# Nanobody replacements on the surface of a bacterial ferredoxin

The surface this nanobody covers on its target, a bacterial ferredoxin, has three parts: a short helical stretch leading into a proline, a cysteine-bearing loop, and a polar loop nearer the C-terminus. Every structure and binding effect described here is a computer prediction, not a measurement.

Target sequence: MTHVVTANCQACRFTDCVTVCPVACFHGDEERLYIDPDVCVDCSACIPACPVGAIKEEFDLSGDEEEWIQINAEKASDLPVIRSKQPPLPTADARRSELGLN

Starting nanobody: EVQLVESGGGVVQPGGSLRLSCAASGSSVSRFNTAWYRQAPGKQRELVALITRTGFTYSADSVKGRFTISRVNAKDTVYLQMNSLRPEDTALYYCYMFNFTEEEDLEYWGQGTLVTVSS

Co-folded model of the target and the binder:
Amino acid sequence: MTHVVTANCQACRFTDCVTVCPVACFHGDEERLYIDPDVCVDCSACIPACPVGAIKEEFDLSGDEEEWIQINAEKASDLPVIRSKQPPLPTADARRSELGLN
Amino acid sequence: EVQLVESGGGVVQPGGSLRLSCAASGSSVSRFNTAWYRQAPGKQRELVALITRTGFTYSADSVKGRFTISRVNAKDTVYLQMNSLRPEDTALYYCYMFNFTEEEDLEYWGQGTLVTVSS
Repeated sequence: MTHVVTANCQACRFTDCVTVCPVACFHGDEERLYIDPDVCVDCSACIPACPVGAIKEEFDLSGDEEEWIQINAEKASDLPVIRSKQPPLPTADARRSELGLN
Repeated sequence: EVQLVESGGGVVQPGGSLRLSCAASGSSVSRFNTAWYRQAPGKQRELVALITRTGFTYSADSVKGRFTISRVNAKDTVYLQMNSLRPEDTALYYCYMFNFTEEEDLEYWGQGTLVTVSS
């Protein structure tokens, strides 16, 4: 089993989750993060760290979120590891407001 | 400079208990997330337990209910209490402290302490 970065990370990329990951399983592009399922150890420490609730256990995904399982796996293989906290994207606060997570 | 010193390993019979310590010098343990890893002969290193800077704790399924991680900031020490030990817990146990922020990327490994559970 693994954890999955879902749609809420899009245009946010707060990266708080990265700081608590003991195995550096997060990868990223200019818009969001992805979890490498082959590296993740299922510790769940990243879930409470995310300000927009973007990270879920695979079992907790809703039906419309299941596509993120494959997206995380495929994108992580093509993108650089993100090991360190970065500034959130300039759009992060607006995206958080759109999600109703003020 | 920051150094980690593990201690508390040894030989114990099945069902016994040990308490591993990871003492930090040169910095406060409150600045770090801390993990314990172990590596048995011929096997890959595996995560055993984690305590984050904010106090979130995790133990691997293989040791859940038997191993407990804790931190005492006043002693700059992180502990791994190991109860109900089994022969499959025999391994070299490593302390790992890390904090990756915008300003600094910190990570330190201890030298390892050997735990042998013999039947």

Numbering runs sequentially along each chain, without an antibody scheme. All replacements are in the nanobody. Each design is compared with the parent sequence, meaning the best so far, and its replacements carry forward only if it improves on that parent.

## 1. L50F

What happens when Leu50 in CDR2 becomes phenylalanine?

Result: Predicted affinity falls, and the complex cannot be modelled reliably. Leu50 rests against target Pro22 in the parent. A rigid aromatic ring may be too bulky for that spot.

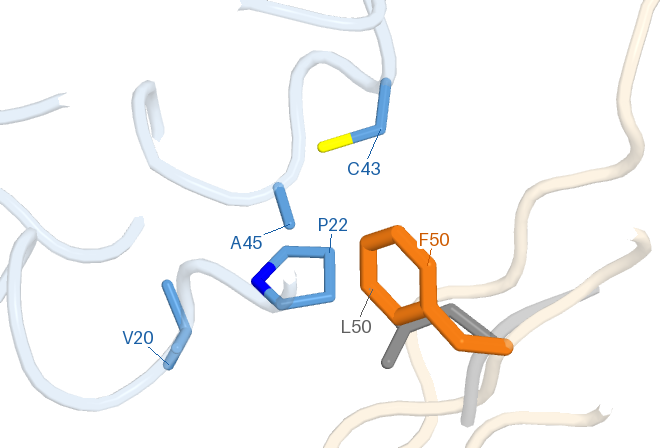
L50F near target Val20, Pro22, Cys43 and Ala45, with the old side chain gray, the new one orange and target residues blue. Only one of the repeated predictions is pictured each time, with dashes for its possible hydrogen bonds; the text follows the consensus of the predictions, so the two can differ.

## 2. N33M/F56L

How does the nanobody fare with methionine at 33 in CDR1 and leucine at 56 in CDR2?

Result: Predicted affinity falls, with no dependable binding arrangement. Asn33 hydrogen-bonds to the backbone of target Thr19, while Phe56 covers target Ser44, Ala45 and Pro48. Methionine lacks the amide and leucine offers less surface, so either could be responsible.

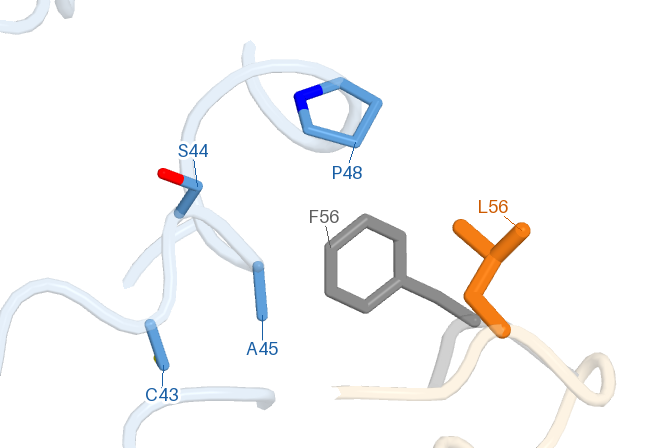
F56L, laid onto the parent's pose, near target Ser44, Ala45 and Pro48.

## 3. F100Q

What does glutamine do in place of Phe100 in CDR3?

Result: It lowers predicted affinity and leaves the placement uncertain. Phe100 lies against target Arg83 and Ser84 and forms a backbone-to-backbone hydrogen bond with target Lys85. Glutamine could still make that bond, so the loss of hydrophobic packing is the likelier cause.

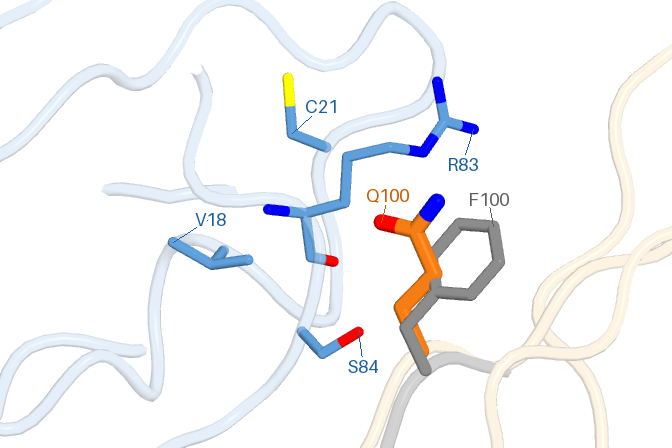
F100Q, laid onto the parent's pose, near target Arg83 and Ser84.

## 4. F98L/T101S/D105T

What follows from these three replacements in CDR3?

Result: Predicted affinity falls, and no trustworthy pose emerges. In the parent, Phe98 spans target Val20, Cys21 and Pro22, Asp105 hydrogen-bonds to target Ser84, and Thr101 only grazes the target. A smaller side chain at 98 may cover too little, but the effects cannot be separated.

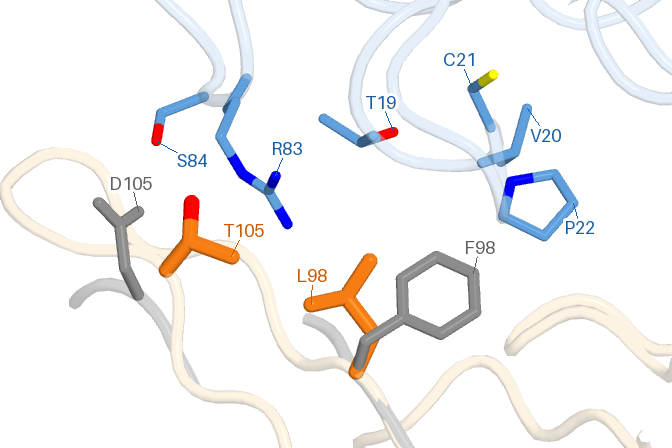
F98L/D105T, laid onto the parent's pose, near target Val20, Cys21, Pro22 and Ser84.

## 5. Y58W/F100W/T101A

What is the effect of tryptophans at 58 and 100, with alanine at 101?

Result: Predicted affinity drops, and the docking is unreliable. Tyr58 in CDR2 sits against target Cys43, and Phe100 against target Arg83 and Ser84. Larger rings could crowd either site. Thr101 has little direct contact to lose.

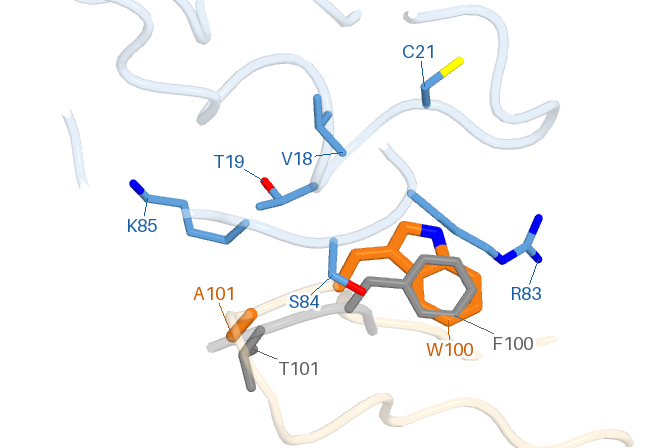
F100W/T101A near target Arg83, Ser84 and Lys85.

## 6. F100W/E102N

What if tryptophan at 100 is paired with asparagine at 102 in CDR3?

Result: Predicted affinity falls here too, without a credible pose. Glu102 runs along target Lys85, Gln86 and Pro87, which the shorter asparagine may struggle to reach. Trp100 appears in this design and the previous one, making it suspect, but it is never tested alone.

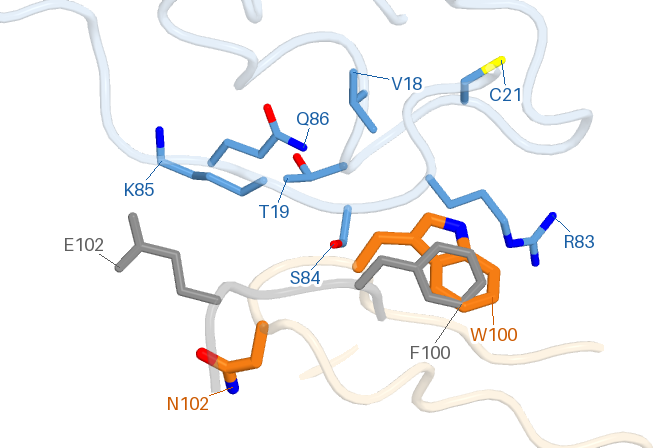
F100W/E102N near target Arg83, Ser84, Lys85 and Gln86.

## 7. T52L/F100Y/D105Q

How does leucine at 52 in CDR2 combine with tyrosine at 100 and glutamine at 105?

Result: The combination lowers predicted affinity and gives no convincing complex. Thr52 nestles against target Val20, where leucine needs more room. The other replacements alter two residues that contact target Ser84, so the cause remains open.

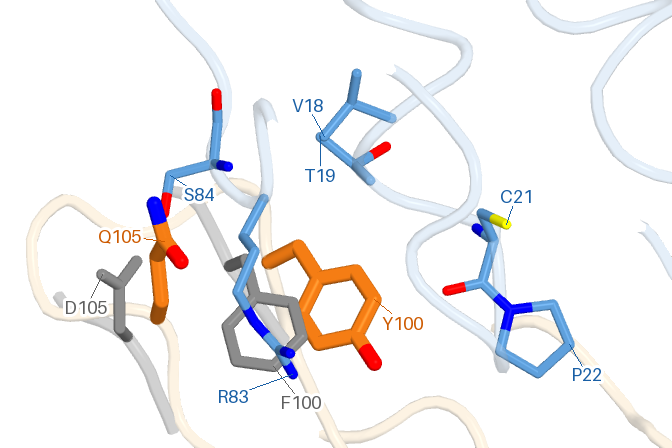
F100Y/D105Q, laid onto the parent's pose, near target Arg83 and Ser84.

## 8. T52M

What does methionine at 52 do on its own?

Result: Predicted affinity falls, and the nanobody's position is again uncertain. Methionine is hydrophobic, like target Val20, but much longer than threonine. Together with the Leu52 design, this suggests that space is limited.

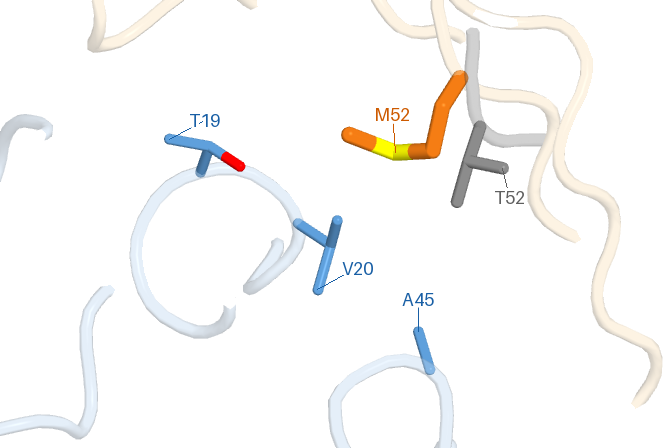
T52M near target Thr19, Val20 and Ala45.

## 9. T52V/F56Y/N99L

What comes of valine at 52 and tyrosine at 56, with leucine at 99 in CDR3?

Result: Predicted affinity rises, and all three replacements enter the parent sequence. Val52 keeps the contact with target Val20, offering threonine's shape with a fully nonpolar surface. Tyr56 still covers target Ser44 and Ala45, though no longer Pro48, and adds a hydrogen bond to the backbone of target Cys43. Position 99 has no consistent target contact before or after.

The gain comes despite two lost hydrogen bonds, from Phe100 to target Lys85 and from Asp105 to target Ser84. The CDR2 changes plausibly explain it, though neither is isolated.

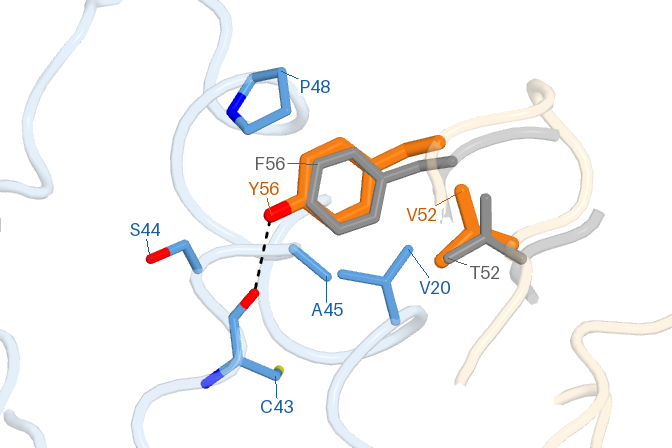
T52V/F56Y near target Val20, Cys43, Ser44 and Ala45.

## 10. Y56F/Y58F/D105S

What happens when Tyr56 and Tyr58 become phenylalanine and Asp105 becomes serine?

Result: Predicted affinity falls. Both rings touch target Cys43, and Phe100 gains contact with target Thr19, but Phe56 cannot hydrogen-bond to the Cys43 backbone. Position 105 only brushes the target in either form. The pattern fits a useful hydroxyl at 56, without proving it.

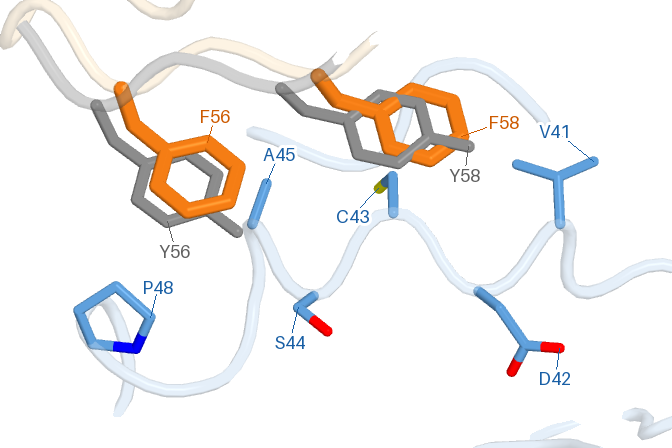
Y56F/Y58F near target Val41, Cys43, Ser44 and Ala45.

## 11. Y96R/F98W

How do arginine at 96 and tryptophan at 98 affect this CDR3?

Result: Predicted affinity rises sharply, and both are carried forward. Trp98 stays against target Pro22 and hydrogen-bonds to the backbone of target Thr19, something phenylalanine, with no ring NH, cannot do. Phe100 also gains contact with Thr19. Arg96, like the tyrosine before it, makes only glancing contact near Pro22.

Meanwhile, Glu107 loses its salt bridge to target Arg83, and Glu102 loses contact with target Lys85 and Gln86. The new hydrogen bond is the most visible explanation for the gain, but Arg96 may contribute.

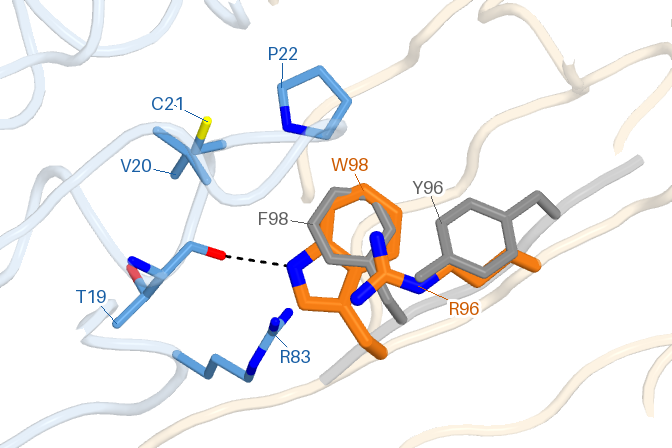
Y96R/F98W near target Thr19, Cys21 and Pro22.

## 12. Y58H/T101Q

What is the outcome with histidine at 58 and glutamine at 101?

Result: Predicted affinity falls. In the current parent, Tyr58 hydrogen-bonds to the backbone of target Val41 as well as touching Cys43. The shorter histidine keeps only the Cys43 contact, and position 101 still just skims target Lys85. Gains elsewhere, including a bond from Asp105 to target Ser84, apparently fail to compensate, and Phe100 loses contact with Ser84.

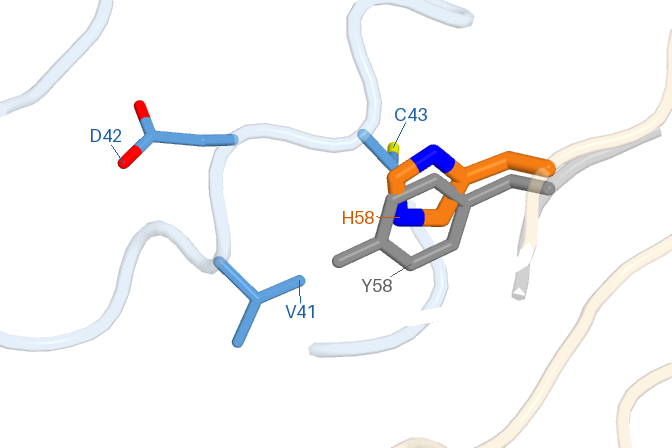
Y58H near target Val41, Asp42 and Cys43.

## 13. E102L

What does leucine do in place of Glu102?

Result: It raises predicted affinity and joins the parent sequence. Glu102 now touches only target Pro87, whereas leucine lies along Lys85, Gln86 and Pro87, although Phe100 loses contact with target Ser84. The proline ring and the carbon chains of lysine and glutamine probably offer enough nonpolar surface to suit leucine better than a carboxylate.

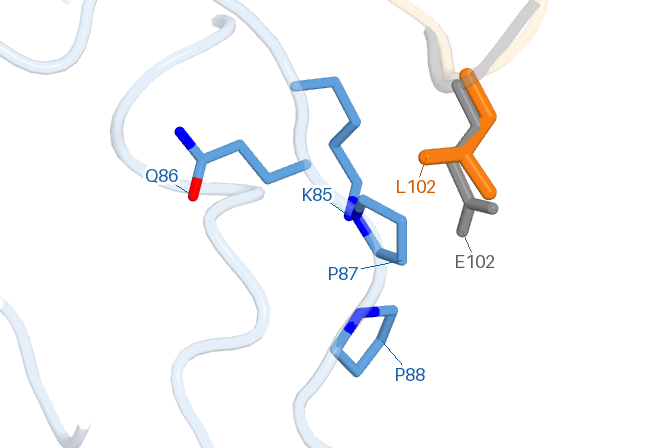
E102L near target Lys85, Gln86 and Pro87.

## 14. Y58R/R96E/L102Q

How does the nanobody respond to arginine at 58, glutamate at 96 and glutamine at 102?

Result: Predicted affinity falls steeply. Arg58 still touches target Cys43 but trades the Val41 backbone bond for a hydrogen bond to target Ser44. Gln102 meets the same target residues as leucine, with a more polar side chain. Glu96 reverses a charge at the interface's edge, which could matter against this acidic target.

Other contacts shift too: framework Leu47 moves from target Pro22 to Val41, and Phe100 leaves target Thr19. No single replacement can be blamed.

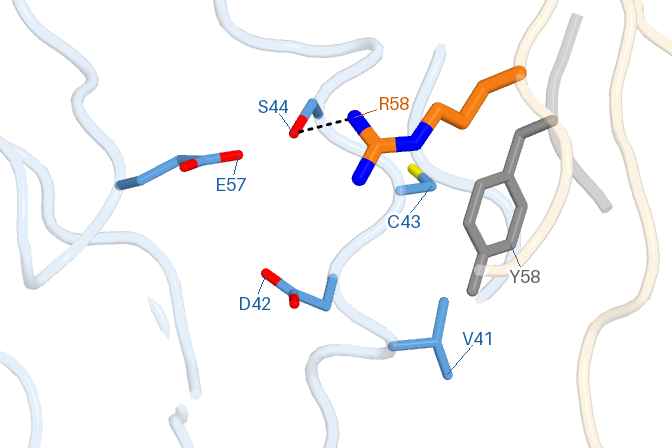
Y58R near target Val41, Cys43 and Ser44.

## 15. F100Y

What does tyrosine at 100 do on its own?

Result: Predicted affinity is essentially unchanged, so Phe100 stays. Either ring rests on target Thr19, and the added hydroxyl makes no new bond to the target.

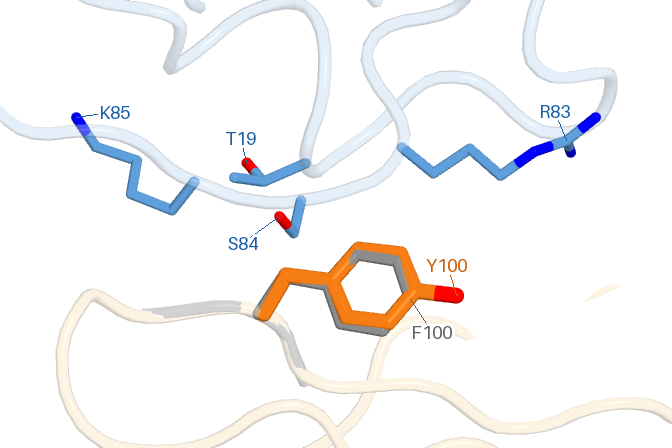
F100Y near target Thr19, Arg83, Ser84 and Lys85.

## 16. F100I

What about isoleucine at the same position?

Result: Predicted affinity holds about level, and the parent is retained. Ile100 keeps the contact with target Thr19 and adds Ser84 and Lys85, yet these extra contacts bring no clear benefit. In this parent, an aromatic ring at 100 seems dispensable.

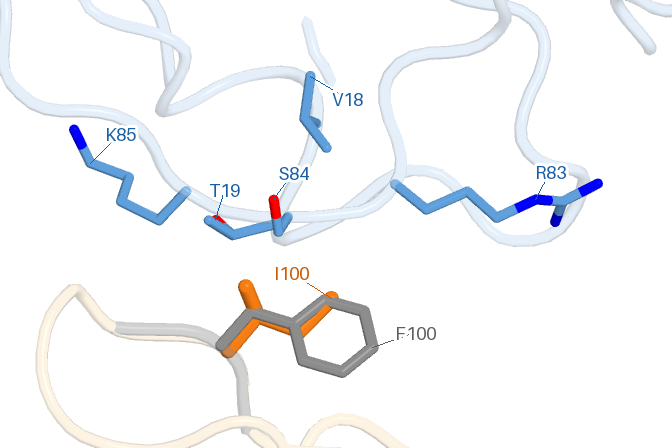
F100I near target Thr19, Ser84 and Lys85.

## The best design and what the target favors

Design 13 is the best overall, carrying T52V/F56Y/Y96R/F98W/N99L/E102L. Its interface is modelled with confidence, and its predicted affinity is far above that of the starting nanobody.

Best nanobody: EVQLVESGGGVVQPGGSLRLSCAASGSSVSRFNTAWYRQAPGKQRELVALIVRTGYTYSADSVKGRFTISRVNAKDTVYLQMNSLRPEDTALYYCRMWLFTLEEDLEYWGQGTLVTVSS

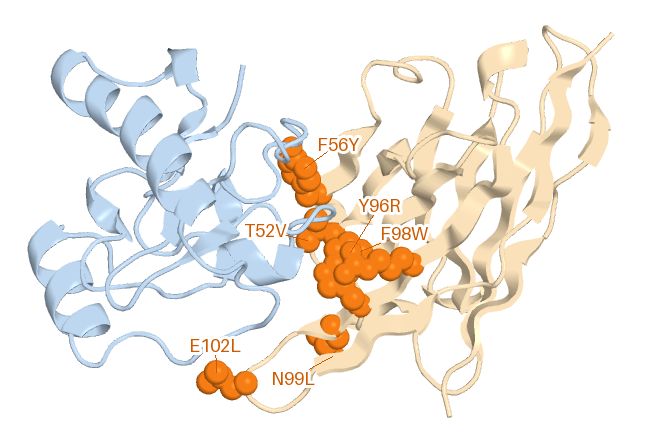
The whole final complex, with the target pale blue, the nanobody pale orange and side chains that differ from the start as orange spheres.

The predictions favor side chains that hydrogen-bond to the target's backbone, especially rings that also pack against it. Nanobody Asn33 and Trp98 bond to target Thr19, framework Tyr37 to Pro22, Tyr56 to Cys43 and Tyr58 to Val41. The early bonds to target Arg83, Ser84 and Lys85 appear expendable.

They also favor hydrophobic side chains of the right size: leucines at 47 and 50 against target Pro22, compact valine at 52 against Val20, and leucine at 102 along Lys85 to Pro87. Position 100 accepts phenylalanine, tyrosine or isoleucine in the best design. Arg96 and Leu99 belong to improved designs, but their own contributions are unknown.

The single replacements to avoid, as modelled in the starting nanobody, are phenylalanine at 50, methionine at 52 and glutamine at 100. The predictions also favor leucine over glutamate at 102 and, on the weaker evidence of combined replacements, keeping both tyrosines at 56 and 58.